Nanobody binding to the cell division protein ZapA

The surface that the nanobody covered on ZapA, a cell division protein from Ectothiorhodospiraceae, was largely helical. Two groups of glutamates lay along it, together with a short loop bearing an arginine and a stretch of helix that mixed hydrophobic and polar side chains. However plausible they seem, all structures and binding effects described here were computed, not measured.

Target sequence: MSQSSEPVRITIMGKEYHVACPPEERADLFASASLIDERMRELRDGGRVVGAERIAVMVALNLAHEKLECQEELERMKKGGADAPERLHALAERIEQNLGRESDTRPNPETGRPPQS

Starting nanobody: QVQLVESGGGLVQAGGSLRLSCAASGFTFSNFAMAWFRRAPGKEREFVAAIIPSGDFTYYTDSVKGRFTISRDHAKNTVSLQMNSLRPEDTAVYYCARAINHFNLDRPEGMDYWGQGTRVTVSA

Predicted complex (target, then binder):
């Protein structure tokens, strides 16, 4: 069943846009608008990219690159994930033989990334 | 006010090590790629190293690969350059810079803010 999408108002670089958005997606829409607005303002303030269109294209290119980087990192975690249980098992056996439990520095299963230090 | 403040320069003998640091403030550090450039006496500014916001990809000019390591610390808003196996030709003023984008990181025209620089002198 499709849900009614009422226009919501977002503001980016001082301009208002009306975007059809179901209620359950509005938090993500506002977060996206805030992210874009912040990045555009920071590039504008640097003075090397002139004009809202050029600034918006530059922000889009940077975000697209971050998305591609995320996809590459996800692929690496899929390959590393195939090896990760075995490596963690071997480490846990060594720790249990010597000291018992492994510390709280274990990688977060939700992200698959080790804690930063 | 965007500020980039380099530190860690000094005099070191060839083969030695130095660690440069760049403290960033006045912007959302995690949104930006960062770069190190250097200017030797009588020469133009040249690219040394760059790191994208995630830290997952780093770039180096050929002459420093394997000897220099760029890193960033989002908790401290710093970018660092660990310089090992230093040579007299590494003597330069080193500049921290903020990149406009994640591309063309090896060109000065791709940077919108620069630090004041920190001097590194490598003696024979």

Residues are numbered sequentially along each chain, not by an antibody scheme. At the start, the binder's CDR1 loop met target E38, R39 and E42, and CDR2 lay near target E69. CDR3 reached both the target's D45 to R48 segment and its helix from M58 to E66. Each step mutated the template, meaning the best binder so far, and was judged against it.

Step 1. For binding to the target, F32R was predicted to be very harmful. Binder F32 had rested against target E42, whereas the arginine variant could not be placed reliably. An opposite charge might seem to suit a glutamate, but the packing of the ring apparently mattered more.

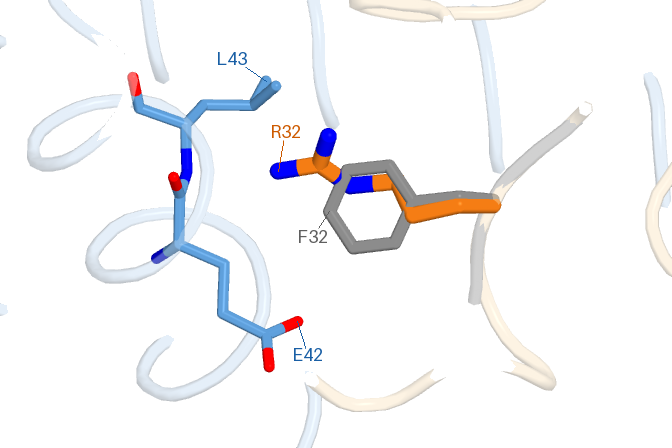
F32R beside target E42 and L43, with the old side chain in gray, the new one in orange and target residues in blue. Only one of the repeated predictions is pictured each time, with dashes for its possible hydrogen bonds; a bond that most other predictions lack is treated as absent in the text.

Step 2. The computed effect of I100K with D112K was a large reduction in binding. Binder I100 had lain against target R48 and M58, and binder D112 against target G46 and R48. No dependable pose emerged. Two lysines near an arginine could be repelled, although their separate effects were unknown.

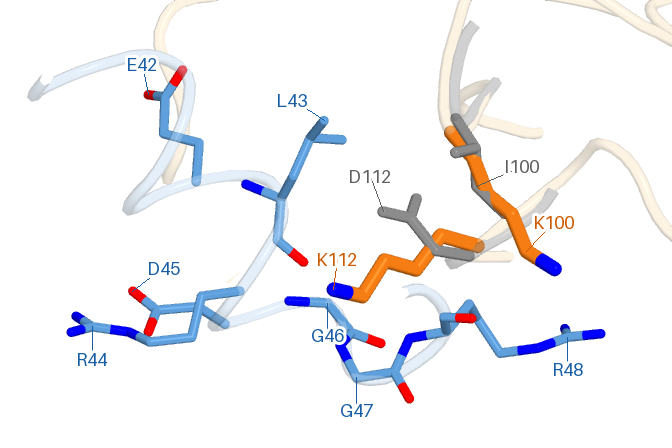
I100K and D112K overlaid on the template's pose, with target E42 through R48.

Step 3. With P53K and Y113H in place, the template was expected to remain by far the better binder. Binder P53 had only grazed target E66, while binder Y113 had covered target G46 and hydrogen-bonded to the backbone of target D45. The variant's position was uncertain, and either an altered CDR2 shape or the loss of the tyrosine could have been responsible.

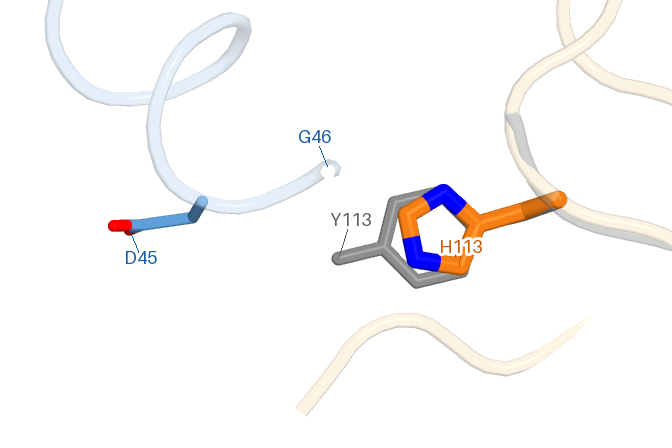
Y113H overlaid on the template's pose, near target D45 and G46.

Step 4. F103I was modelled as highly damaging to binding. The binder's ring had packed against target L61 and H65, and without it no convincing complex formed. Isoleucine is also hydrophobic, so the position probably depended on the reach or flat face of phenylalanine.

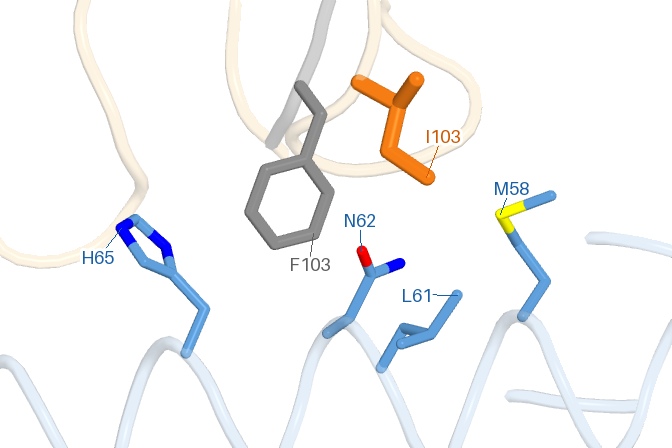
F103I in the template's pose, with target M58, L61, N62 and H65.

Step 5. The predicted effect of N101Y on binding was about neutral. Like the asparagine, the tyrosine touched target M58. The pose shifted, easing binder D56 away from the like charge of target E69, but binder I52 lost its packing against that glutamate and binder I100 its packing against target M58. These changes may have cancelled out, and the template was kept.

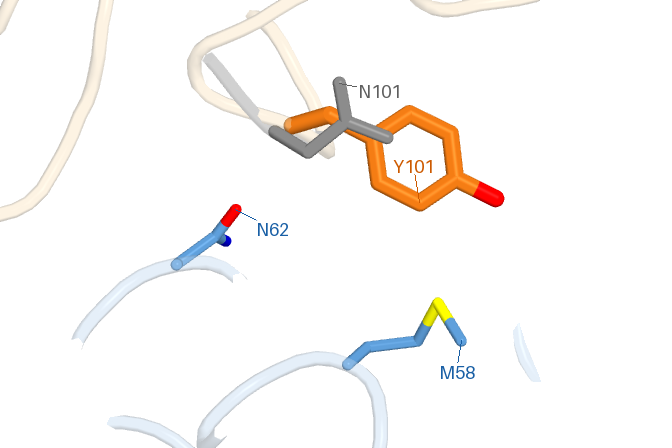
N101Y near target M58 and N62, with the old binder laid onto the new pose.

Step 6. Once D56S and H102F were made, the variant was predicted to bind far worse than the template. Binder D56 had sat near the like charges of target E69 and E73. Binder H102 had nestled against target N62, H65 and E66, with a side-chain hydrogen bond to H65. The variant had no reliable pose, and losing that bond may have outweighed any relief of repulsion.

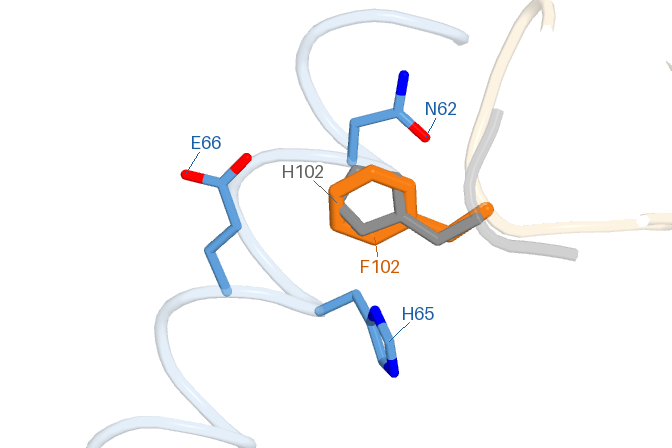
H102F in the template's pose, among target N62, H65 and E66.

Step 7. For binding, I100T with F103E was computed to be very harmful. Binder I100 had contacted target R48 and M58, and binder F103 target L61 and H65. No trustworthy placement was found. Both mutations put polar groups beside hydrophobic side chains, where shedding water would probably be costly.

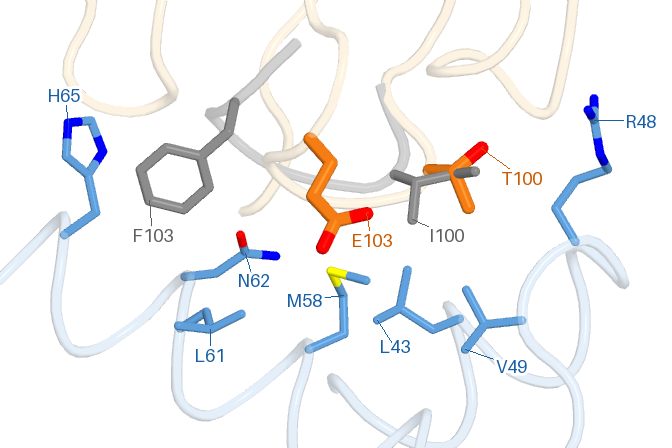
I100T and F103E in the template's pose, with target R48, M58, L61 and H65.

Step 8. The modelled effect of D56N with Y113R was a reduction in binding. Asparagine removed a negative charge near target E69 and E73, while arginine replaced the ring that had met target D45 and G46. The new pose was too uncertain for contacts to explain the result.

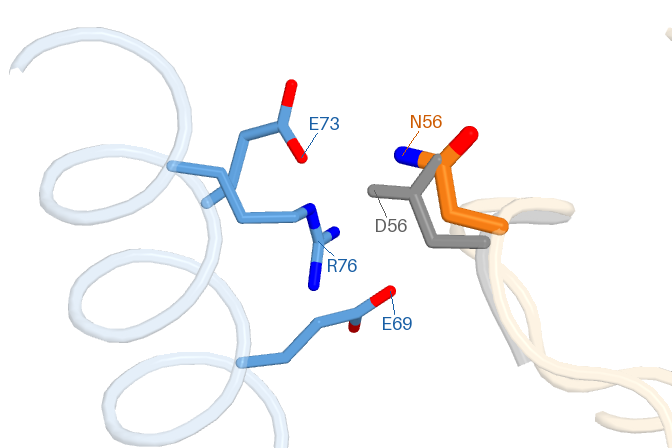
D56N overlaid on the template's pose, near target E69, E73 and R76.

Step 9. With F32L and F103V, the template was expected to stay well ahead as a binder. The two rings had rested on target E42 and on target L61 and H65, respectively, and the variant found no settled position. As in step 4, smaller aliphatic side chains seemed poor substitutes, though here neither mutation was isolated.

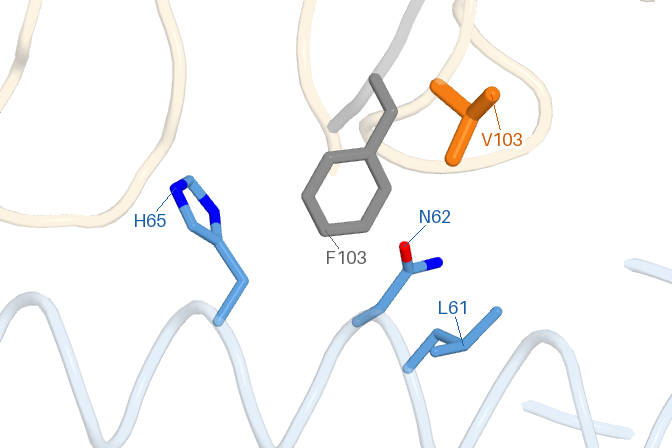
F103V in the template's pose, beside target L61, N62 and H65.

Step 10. For binding to the target, N31Y was predicted to be beneficial. Binder N31 had hydrogen-bonded to target E38, R39 and E42. The tyrosine kept a bond only to E38, but lay against all three and reached target L35. This broader packing apparently outweighed a shift that parted binder T28 from target E38 and loosened binder I52 from target E69. N31Y entered the template.

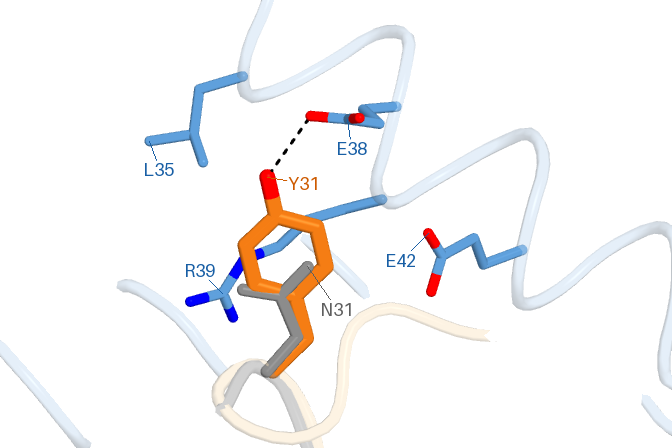
N31Y with target L35, E38, R39 and E42, the old binder laid onto the new pose.

Step 11. The effect of Y31R with F57M was a steep fall in predicted binding. The mutations removed the binder's ring beside target L35 and R39 and its ring against target E69, leaving no dependable pose. Flexible chains may have been unable to replace those broad surfaces.

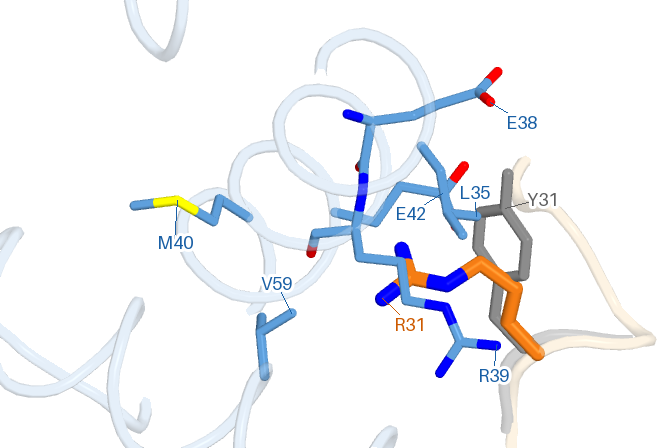
Y31R in the template's pose, near target L35, E38, R39 and E42.

Step 12. After S54F, the template was still expected to be much the better binder. Binder S54 had only brushed target E69 and R94, yet the variant could not be positioned with confidence. Lost contacts explained little, and there may simply have been no room for a ring.

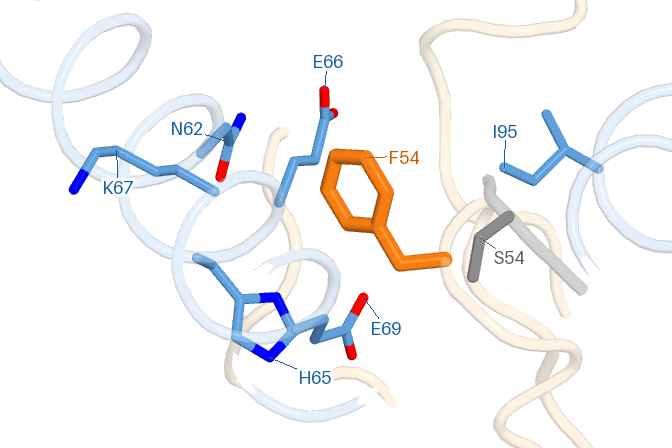
S54F overlaid on the template's pose, with target H65, E66 and E69.

Step 13. F32M with I100T was modelled as severely harmful to binding. Binder F32 had leaned on target E42, and binder I100 by now touched target L43, R48, V49 and M58. No credible pose resulted. Threonine probably suited that largely hydrophobic patch poorly, but the missing ring could also have mattered.

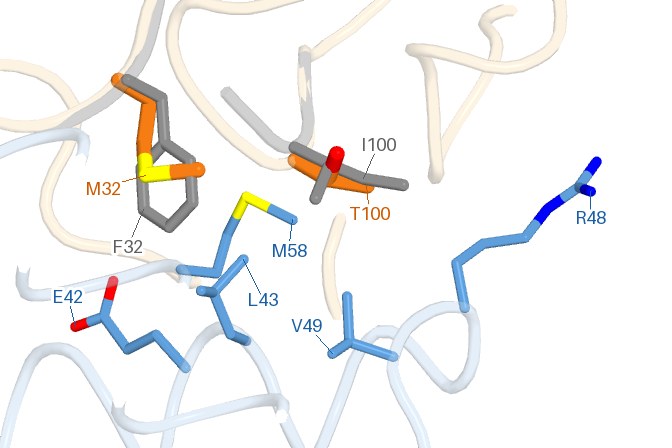
I100T and F32M in the template's pose, with target E42, L43, R48, V49 and M58.

Step 14. The computed effect of I52T with F57R was an improvement in binding. Binder I52 had scarcely reached target E69, whereas threonine hydrogen-bonded to it in a shifted pose. Binder R57 kept the ring's packing against target E69 and added a salt bridge to target E72, a hydrogen bond to target H65 and contact with target T111. Hydrogen-bond donors seemed to suit this acidic patch, and the pair joined the template.

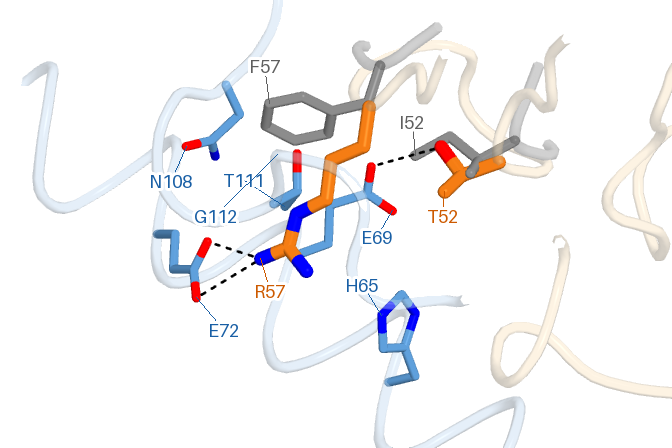
F57R and I52T with target H65, E69, E72 and T111.

Step 15. With F27R and E109V, the variant was predicted to fall far behind the template as a binder. Binder F27 had hardly met target E42, while arginine formed a salt bridge with target E38. Binder V109 retained the backbone hydrogen bond to target R48. Around target E42 the pose shifted: binder Y31 lost its packing, T28 traded a backbone hydrogen bond for packing, and R98 gained a salt bridge. These contacts did not explain so large a loss.

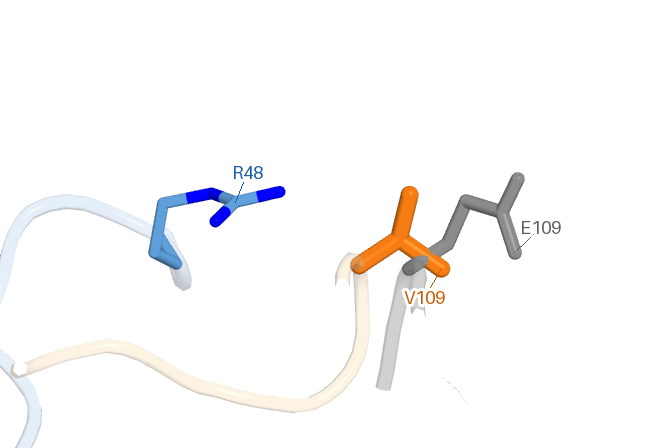
E109V beside target R48.

Step 16. For binding, F32K with R57L was predicted to be strongly detrimental. Lysine replaced the ring against target E42, and leucine could make neither the salt bridge to target E72 nor the hydrogen bond to target H65. No reliable complex emerged, and either loss might have sufficed.

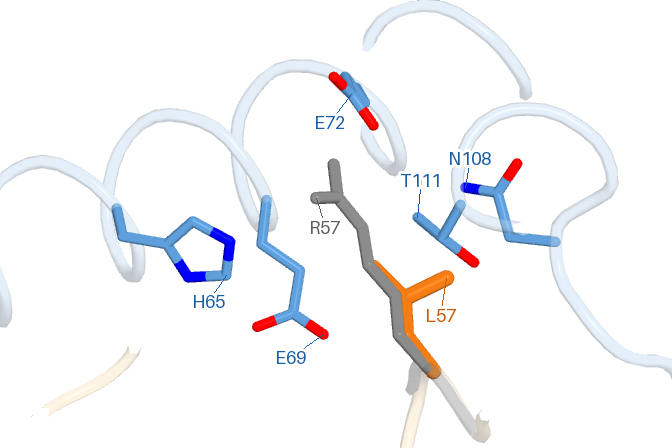
R57L in the template's pose, near target H65, E69 and E72.

Step 17. The modelled effect of R57K with Y113L was weaker binding. Binder K57 kept the salt bridge to target E72 but lacked arginine's other contacts, and binder L113 made no steady contact where tyrosine had met target D45 and G46. As the pose moved, binder T52 also lost its bond to target E69. Both sites may have contributed.

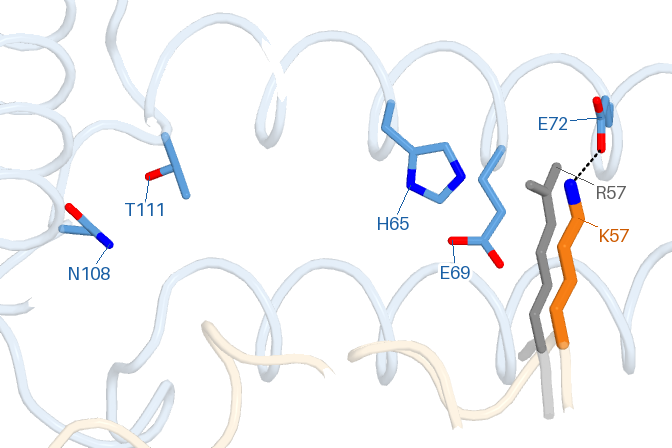
R57K with target H65, E69, E72 and T111.

Step 18. With D56G and N101F, the template was predicted to be outperformed as a binder. Binder D56 had made only glancing contact with target E69, while the glycine backbone hydrogen-bonded to target E69 and N108. Binder F101 kept contact with target M58 and reached target L61, which binder F103 released as the pose shifted. Neither mutation could be credited alone, and both were carried forward.

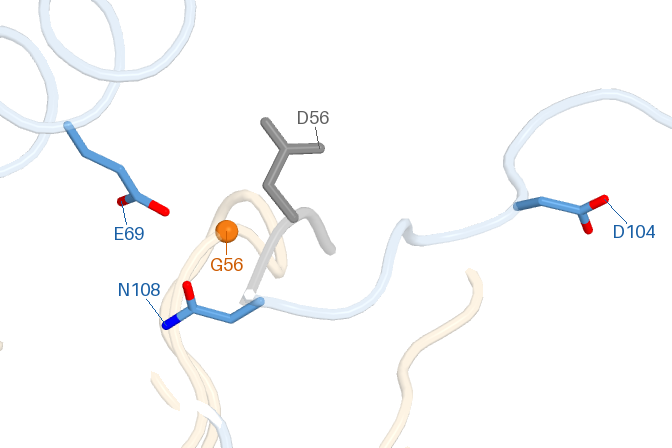
D56G near target E69, D104 and N108.

The best design in the series carried N31Y, I52T, D56G, F57R and N101F. It was predicted to bind far better than the start, with a confidently modelled interface.

Final nanobody: QVQLVESGGGLVQAGGSLRLSCAASGFTFSYFAMAWFRRAPGKEREFVAAITPSGGRTYYTDSVKGRFTISRDHAKNTVSLQMNSLRPEDTAVYYCARAIFHFNLDRPEGMDYWGQGTRVTVSA

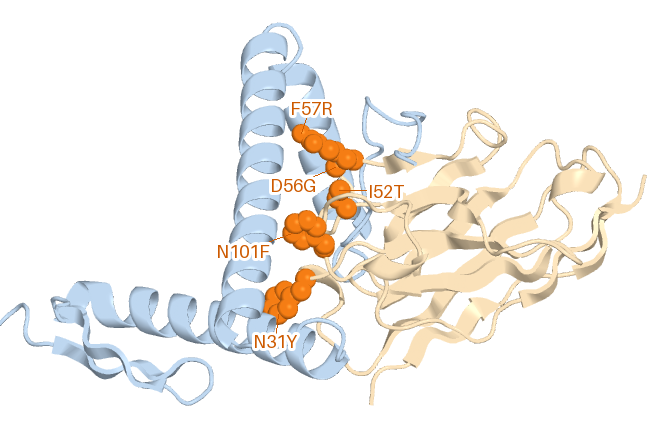
The whole final complex, with the target in pale blue, the binder in pale orange and the side chains that differ from the start as orange spheres.

In CDR1, the predictions favored aromatic rings, with binder Y31 spread across the target's L35 to E42 stretch and binder F32 against target E42. In CDR3 they favored hydrophobic I100, F101 and F103 over target M58, L61 and H65. The best design also kept binder H102 against target N62, H65 and E66, and binder D112 and Y113 by target G46. For CDR2, facing target E69 and E72, they favored small residues able to hydrogen-bond (T52, S54 and the backbone of G56) alongside R57. Single mutations supported the preferences at binder positions 31, 32, 54 and 103, while the rest came from pairs and were less certain.

The predictions argued against replacing the binder's rings at 32 and 103 or adding bulk at 54. More tentatively, they disfavored a polar or charged residue at 100 and the loss of Y113. Although the site was rich in glutamates, added positive charge featured in an improved design only at binder position 57.